Designing a nanobody against an archaeal lipoate-protein ligase

The binder covers a patch of β-strands and adjoining loops on the target, where aromatic and aliphatic side chains lie beside charged ones. The target is an archaeal lipoate-protein ligase, possibly just one domain of it, and the binder is a nanobody of 115 residues. All structures here are computer models, and every effect on binding is predicted from them, not measured.

Target sequence: MEQKNGILSAEYKVKGGKLLRCTLRLDNDVISSIKITGDFFMYPEEKIESLEKILTDVEMSEEKVRRKINDFFNSNVQVVGAGSEDFVKLIMSVSSD

Starting nanobody: QVQLVESGGGLVQAGGSLRLSCAASGFTISDYIMAWYRQAPGKEREWVAAIDSDGTDAKYADSVKGRFTISRDNAKNTVYLQMNSLKPEDTAVYYCYVGLGLKYWGQGTQVTVSA

Modelled complex:
Amino acid sequence: MEQKNGILSAEYKVKGGKLLRCTLRLDNDVISSIKITGDFFMYPEEKIESLEKILTDVEMSEEKVRRKINDFFNSNVQVVGAGSEDFVKLIMSVSSD
Amino acid sequence: QVQLVESGGGLVQAGGSLRLSCAASGFTISDYIMAWYRQAPGKEREWVAAIDSDGTDAKYADSVKGRFTISRDNAKNTVYLQMNSLKPEDTAVYYCYVGLGLKYWGQGTQVTVSA
Repeated sequence: MEQKNGILSAEYKVKGGKLLRCTLRLDNDVISSIKITGDFFMYPEEKIESLEKILTDVEMSEEKVRRKINDFFNSNVQVVGAGSEDFVKLIMSVSSD
Repeated sequence: QVQLVESGGGLVQAGGSLRLSCAASGFTISDYIMAWYRQAPGKEREWVAAIDSDGTDAKYADSVKGRFTISRDNAKNTVYLQMNSLKPEDTAVYYCYVGLGLKYWGQGTQVTVSA
């Protein structure tokens, strides 16, 4: 079973919204870093760094990624332009160039 | 030059209504999420509402939910805040805001709600 390594990216078009983007690094199937950008509003604005942080050191699987994102959306944050499932789909769609 | 100009503020009795407008120039709001904030004297600026670029997703601060409605008319390059059932606690300067790399604030419009 080969482990996934390297820098991966994705763009994901949100229903009714605009593009979401991410770039992440995998080290042995674990997210070692991630950057998320796109056409969404987040309040408090600095919470995007919290989302990126909770996804760091997480195994790249849909179940584990979804759980972290759902926990984030259940925290004290308001997001307009994208929902929790949009971020799951964005991250699970990453690929190499 | 990006500009946001708020209008529609004023003095109103508790229980009354006001409609704020935010006219944008120097950019097309149809590409951006727009928001309203407010700042009462001696308090930090607080978020009130935000609406996505096509108007299909809107969120509100708990303190105004059910009383305030954010909307947009992209053809007029304008965002609105309908404020109903106003309370003295709603007294503040109201600001329009555009984020996503522009990060511009309007100059604000005063709303005063008397008991």

Residues are numbered sequentially along each chain, without an antibody numbering scheme. In the starting model, the binder's Ile33, Trp47 and Ala50 gather around target Phe41, while its Tyr37 and Trp47 rest on target Tyr43. Binder Asp57 and Lys59 hydrogen-bond to the target backbone on either side of Val80, and binder Leu100 lies against target Asp39.

Every mutation is in the binder. Each variant is built on and compared with the reference, the best design so far, and is carried forward only if it ranks higher.

1. Three mutations come together: aspartate 31 to alanine and isoleucine 33 to histidine in CDR1, and serine 53 to asparagine in CDR2. The variant ranks worse than the starting design, and the model cannot dock it confidently. In the reference, Ile33 packs against target Phe40, Phe41 and Val80, whereas Ser53 only grazes target Lys18 and Asp31 has no lasting contact. Position 33 is the natural suspect, but this variant cannot separate the mutations.

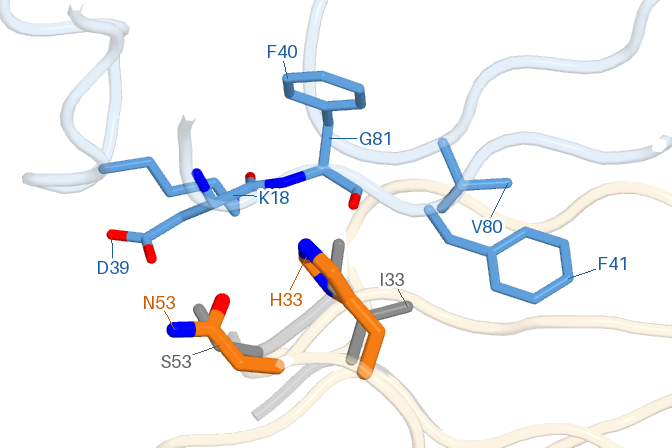
Isoleucine 33 to histidine and serine 53 to asparagine near target Lys18, Phe40, Phe41 and Val80, with old side chains gray, new ones orange and target residues blue. The close-ups each come from a single predicted structure, whose polar contacts are dashed; a bond that most other predictions lack is treated as absent in the text.

2. Changing aspartate 52 to methionine in CDR2 gives a variant that ranks lower. Asp52 only brushes target Val80 and Gly81 in this reference, yet with methionine no reliable binding pose emerges. Such light contacts do not explain the result.

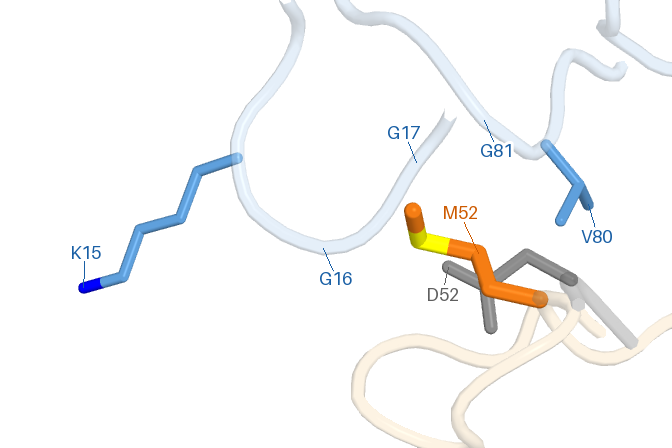
Aspartate 52 to methionine, with target Lys15, Val80 and Gly81.

3. Isoleucine 33 to histidine, now on its own, ranks worse. The packing against target Phe40, Phe41 and Val80 gives way to an uncertain pose. This mutation is therefore enough to do harm, probably because a flat, polar ring is a poor substitute for a branched hydrocarbon on so nonpolar a patch.

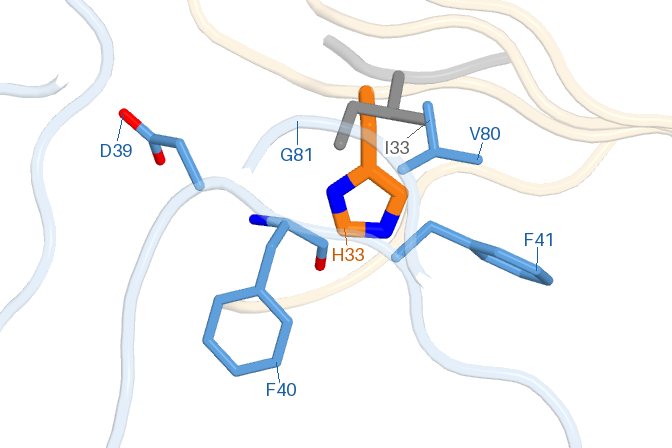
Isoleucine 33 to histidine, with target Phe40, Phe41 and Val80.

4. With threonine 56 changed to histidine in CDR2, the ranking is about the same, and the reference stays. Neither side chain makes a steady contact with the target, which is presumably why histidine is tolerated here.

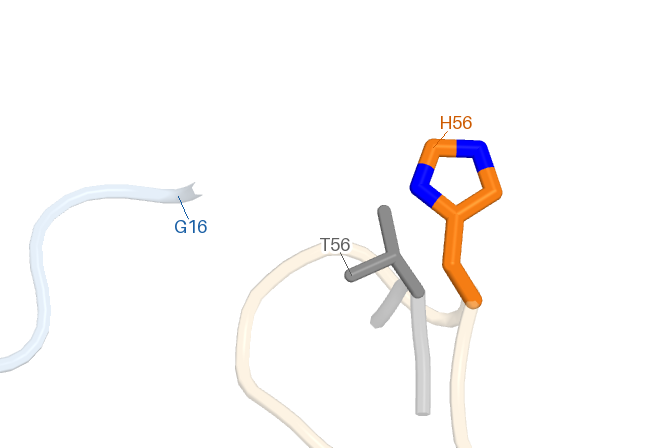
Threonine 56 to histidine, with target Gly16.

5. This variant combines aspartate 31 to methionine, aspartate 57 to asparagine in CDR2 and leucine 100 to valine in CDR3. It ranks lower and has no dependable pose. In the reference, Asp57 lies on target Val80 and hydrogen-bonds to the backbone of Gly81, Leu100 meets target Asp39, and Asp31 has no stable partner. Removing a charge or shortening the leucine could disturb those contacts, but the cause remains unresolved.

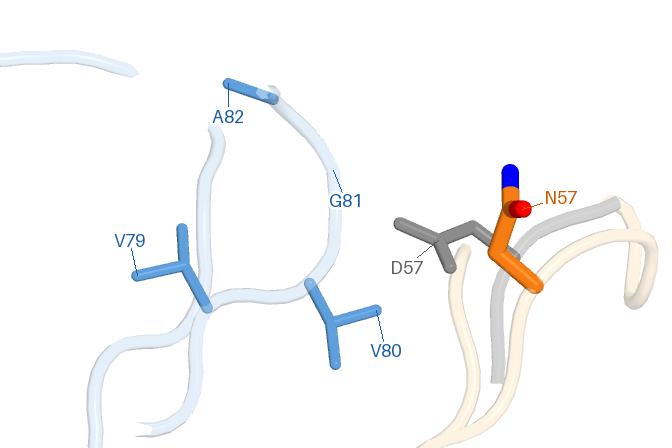
Aspartate 57 to asparagine, with target Val79, Val80 and Gly81.

6. Aspartate 52 to glutamate, serine 53 to valine and lysine 59 to arginine, all in CDR2, together rank worse. The model no longer places the binder with confidence. Of the original residues, Lys59 does the most, packing on target Val80 and hydrogen-bonding to the backbone of Val79; the other two touch the target only lightly. All charges are preserved, so size or shape may be the difficulty, though we cannot say at which position.

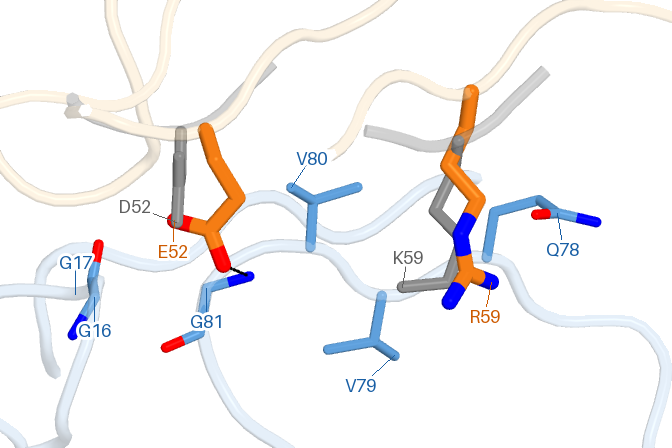
Lysine 59 to arginine and aspartate 52 to glutamate, with target Gln78, Val79, Val80 and Gly81.

7. Glycine 99 to asparagine, in CDR3, ranks better and becomes the reference. Neither residue is in steady contact with the target, so direct contacts do not account for the gain. Asparagine allows fewer backbone conformations than glycine and may help settle the loop.

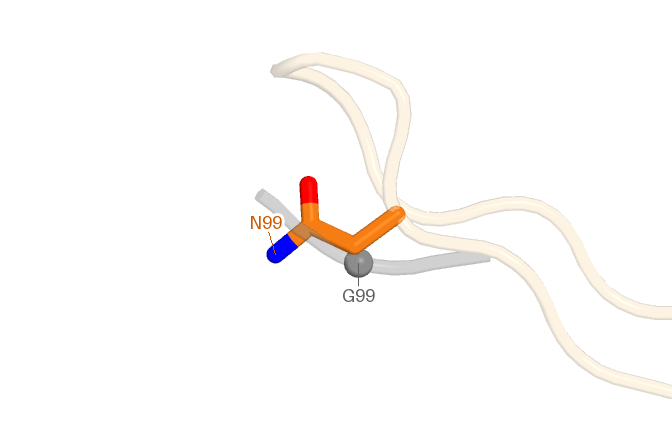
Glycine 99 to asparagine, with no target residue close enough to be drawn.

8. Mutating aspartate 52 to tryptophan sends the ranking far lower. In the model of the new reference, Asp52 forms a salt bridge with target Lys18 and packs against Val80. The tryptophan variant yields no trustworthy pose. A large, neutral ring cannot supply that charge pairing and may also crowd the site.

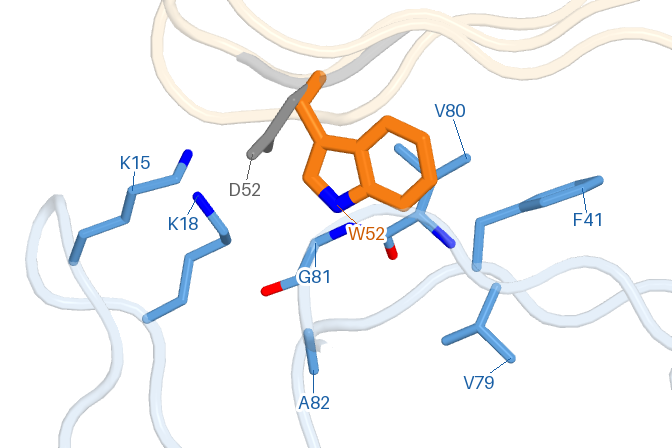
Aspartate 52 to tryptophan, laid onto the earlier design's pose, with target Lys18, Phe41 and Val80.

9. Serine 53 to threonine ranks higher, and the reference now carries it along with Asn99. Both side chains just skim target Lys18, so the contacts offer no explanation. Threonine keeps the hydroxyl and adds a methyl group, which might steady the loop next to Asp52.

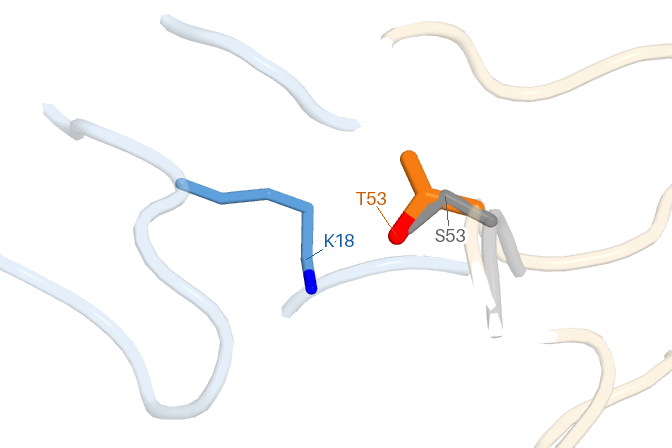
Serine 53 to threonine, with target Lys18.

10. Next come isoleucine 51 to valine, aspartate 57 to glycine and alanine 58 to proline, all in CDR2. The combination ranks better, and all three mutations join the reference. Position 51 grazes target Val80 before and after, and position 58 has no steady contact in either form. Asp57 by now only brushes target Val79, Val80 and Gly81, and glycine keeps a light touch on Val80. Glycine beside proline may favor a useful backbone shape, but no single mutation can be credited.

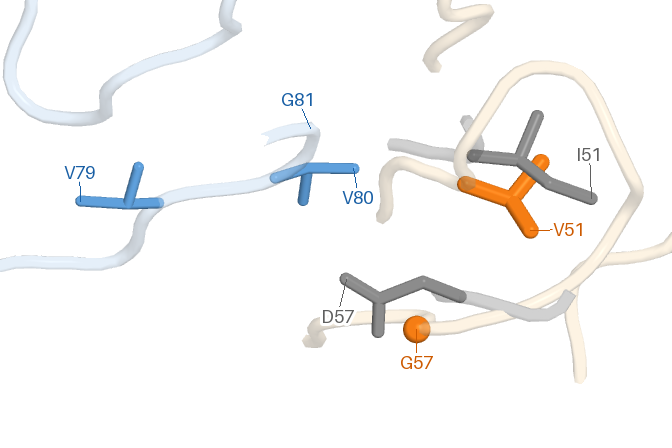
Aspartate 57 to glycine and isoleucine 51 to valine, with target Val79, Val80 and Gly81.

11. When aspartate 52 is changed to asparagine, the variant ranks far worse. Asn52 still packs against target Val80, but the salt bridge to Lys18 is gone. Because the two side chains are nearly the same size and shape, this comparison points to the negative charge as important for predicted binding.

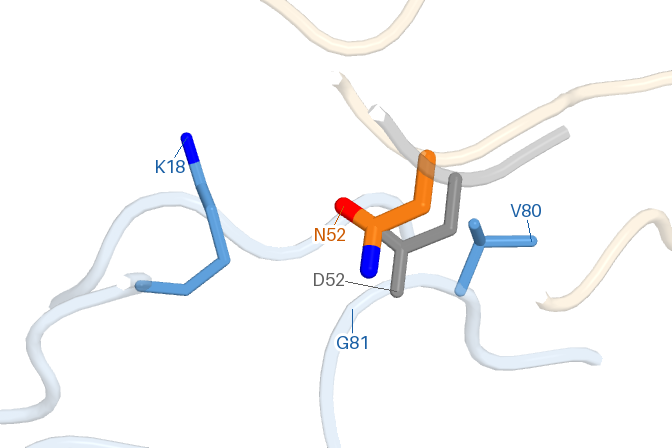
Aspartate 52 to asparagine, with target Lys18, Val80 and Gly81.

12. Aspartate 52 to tyrosine ranks far lower. Where the reference has contacts with target Lys18 and Val80, this variant has no convincing docked arrangement. Like tryptophan, tyrosine adds bulk and removes the charge, and both changes may contribute.

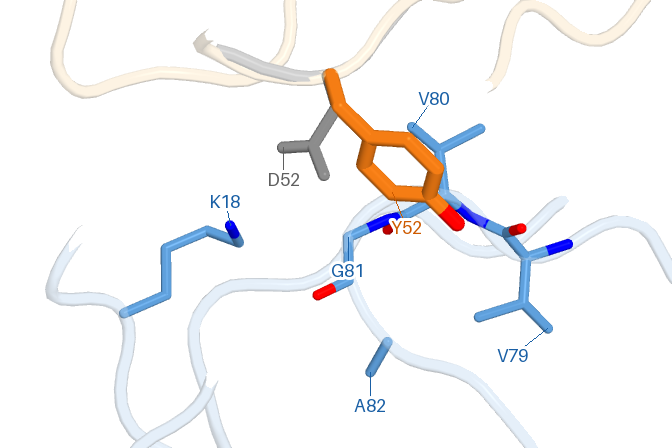
Aspartate 52 to tyrosine, laid onto the earlier design's pose, with target Lys18, Val80 and Gly81.

13. Aspartate 52 to glutamate and lysine 59 to arginine return, now with lysine 103 to tyrosine in CDR3. The result ranks far worse, and its pose is uncertain. The reference uses all three positions: Asp52 pairs with target Lys18, Lys59 bonds to the backbone of target Val79, and Lys103 forms a salt bridge with target Glu45. Tyrosine cannot make that last pairing, and the longer glutamate and arginine may fit poorly. These two appear together here and in variant 6, so neither can be judged alone.

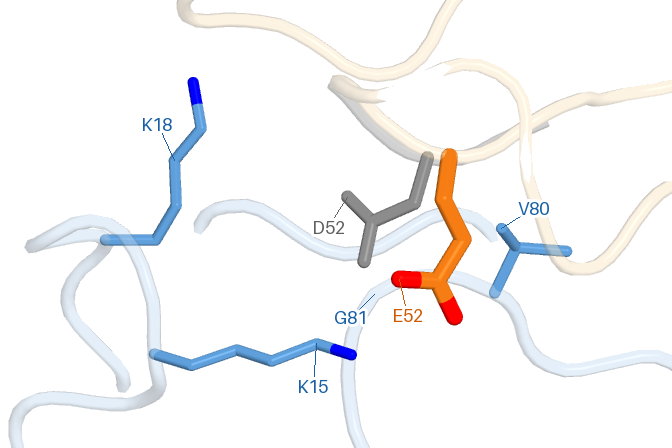
Aspartate 52 to glutamate, with target Lys18, Val80 and Gly81.

14. A variant with alanine 50 to glycine in CDR2, threonine 53 to asparagine and lysine 103 to aspartate ranks far lower. The model finds no secure placement for it. Glycine removes the methyl group that rests on target Phe41, and aspartate puts a negative charge where lysine paired with target Glu45. Either could be costly, as could replacing Thr53 beside target Lys18.

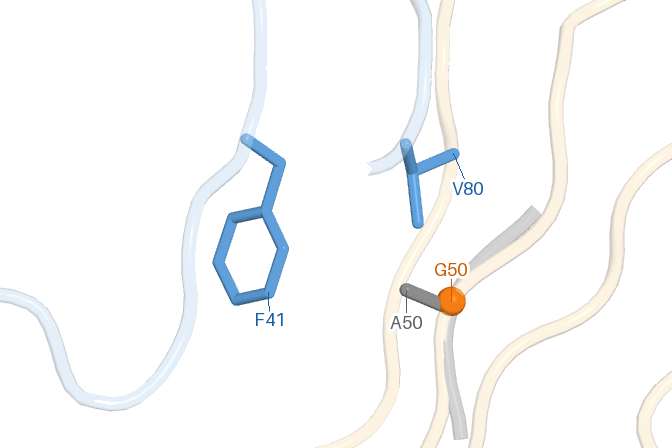
Alanine 50 to glycine, with target Phe41 and Val80.

15. Isoleucine 33 to leucine ranks worse. Leu33 keeps the contacts with target Phe40 and Val80 but loses the one with Phe41. The two residues are isomers that branch at different carbons, so this site appears to need a particular shape as well as a nonpolar side chain.

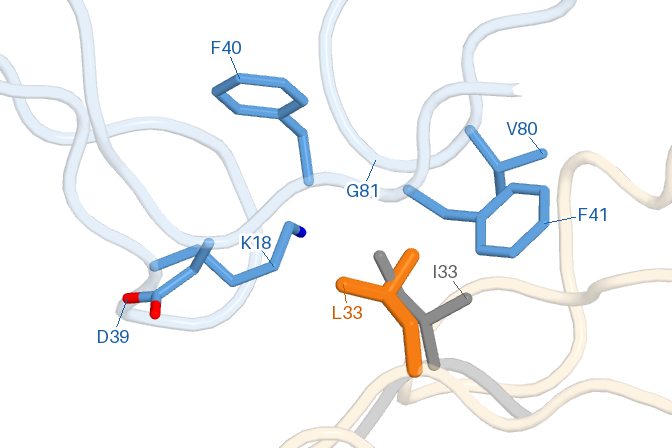
Isoleucine 33 to leucine, with target Phe40, Phe41 and Val80.

16. Tyrosine 32 to lysine, in CDR1, leaves the ranking essentially unchanged and is not kept. Position 32 has no steady target contact with either side chain. The binder's Ile33 and Thr53 now pack against target Lys18, a reminder that extra contacts need not improve a design.

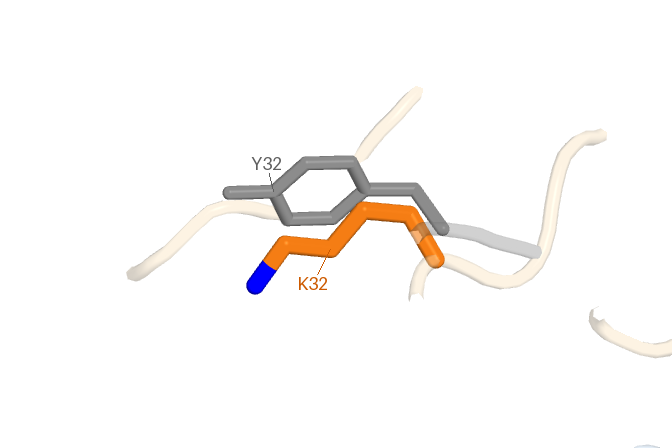
Tyrosine 32 to lysine, with no target residue near enough to be drawn.

17. Changing lysine 59 to glutamine produces a variant that ranks lower. Gln59 still lies against target Val80, but the hydrogen bond to the backbone of Val79 disappears. Glutamine can donate hydrogen bonds, so the likely problem is that this shorter, neutral side chain does not present its donor as lysine does.

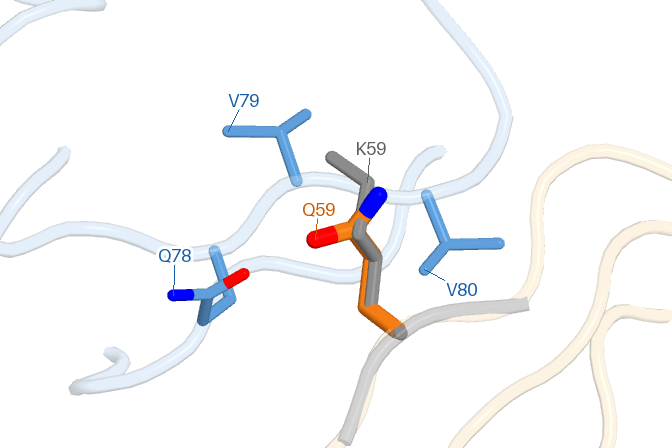
Lysine 59 to glutamine, with target Gln78, Val79 and Val80.

18. Isoleucine 33 to phenylalanine and alanine 35 to methionine in CDR1, combined with aspartate 52 to threonine, rank far worse. No confident pose is found. Ile33 packs against target Phe41 in the reference and Ala35 just reaches it, so larger side chains may crowd that ring. Threonine also lacks the charge to pair with target Lys18. Earlier variants make positions 33 and 52 plausible causes, but the contributions are not separated here.

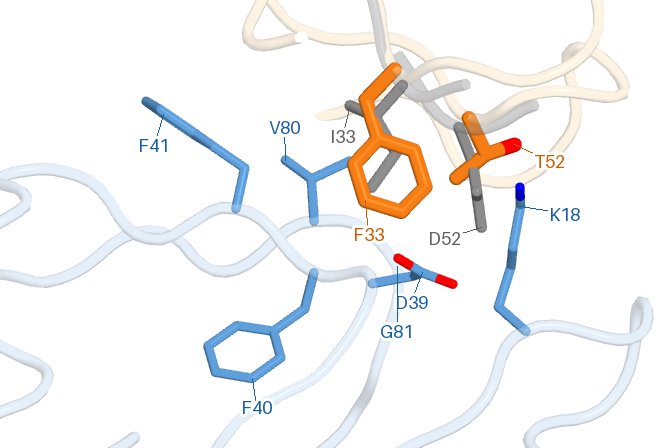
Isoleucine 33 to phenylalanine and aspartate 52 to threonine, with target Lys18, Phe40, Phe41 and Val80.

The best design overall is variant 10, which carries Val51, Thr53, Gly57, Pro58 and Asn99. It ranks far better than the start, and its predicted interface is moderately confident.

Final nanobody: QVQLVESGGGLVQAGGSLRLSCAASGFTISDYIMAWYRQAPGKEREWVAAVDTDGTGPKYADSVKGRFTISRDNAKNTVYLQMNSLKPEDTAVYYCYVNLGLKYWGQGTQVTVSA

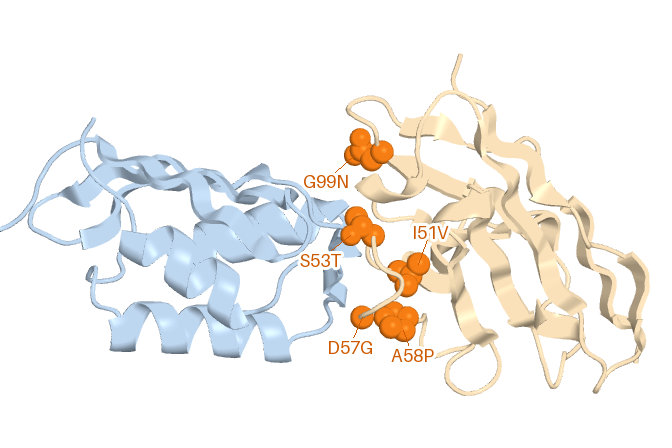
The whole final complex, with the target pale blue, the binder pale orange and the side chains that differ from the start as orange spheres.

On this target, the predictions favor a closely fitted nonpolar center on Phe40, Phe41 and Val80. At binder position 33, isoleucine is preferred to both leucine and histidine. Binder Tyr37, Trp47, Ala50 and Tyr97 also pack on target Phe41, and Trp47 reaches Tyr43 and Gln78, although none of these binder positions is tested alone.

Around that center, the predictions favor aspartate at binder position 52 to pair with target Lys18, and lysine at 59 to reach the backbone of target Val79. Lysine at 103 pairs with target Glu45, with weaker support because it is changed only in combinations. The changes to avoid are neutral side chains at 52, glutamine at 59 and a different shape at 33. The predicted gains come from keeping these anchors while adjusting CDR2 and CDR3 residues that touch the target lightly or not at all.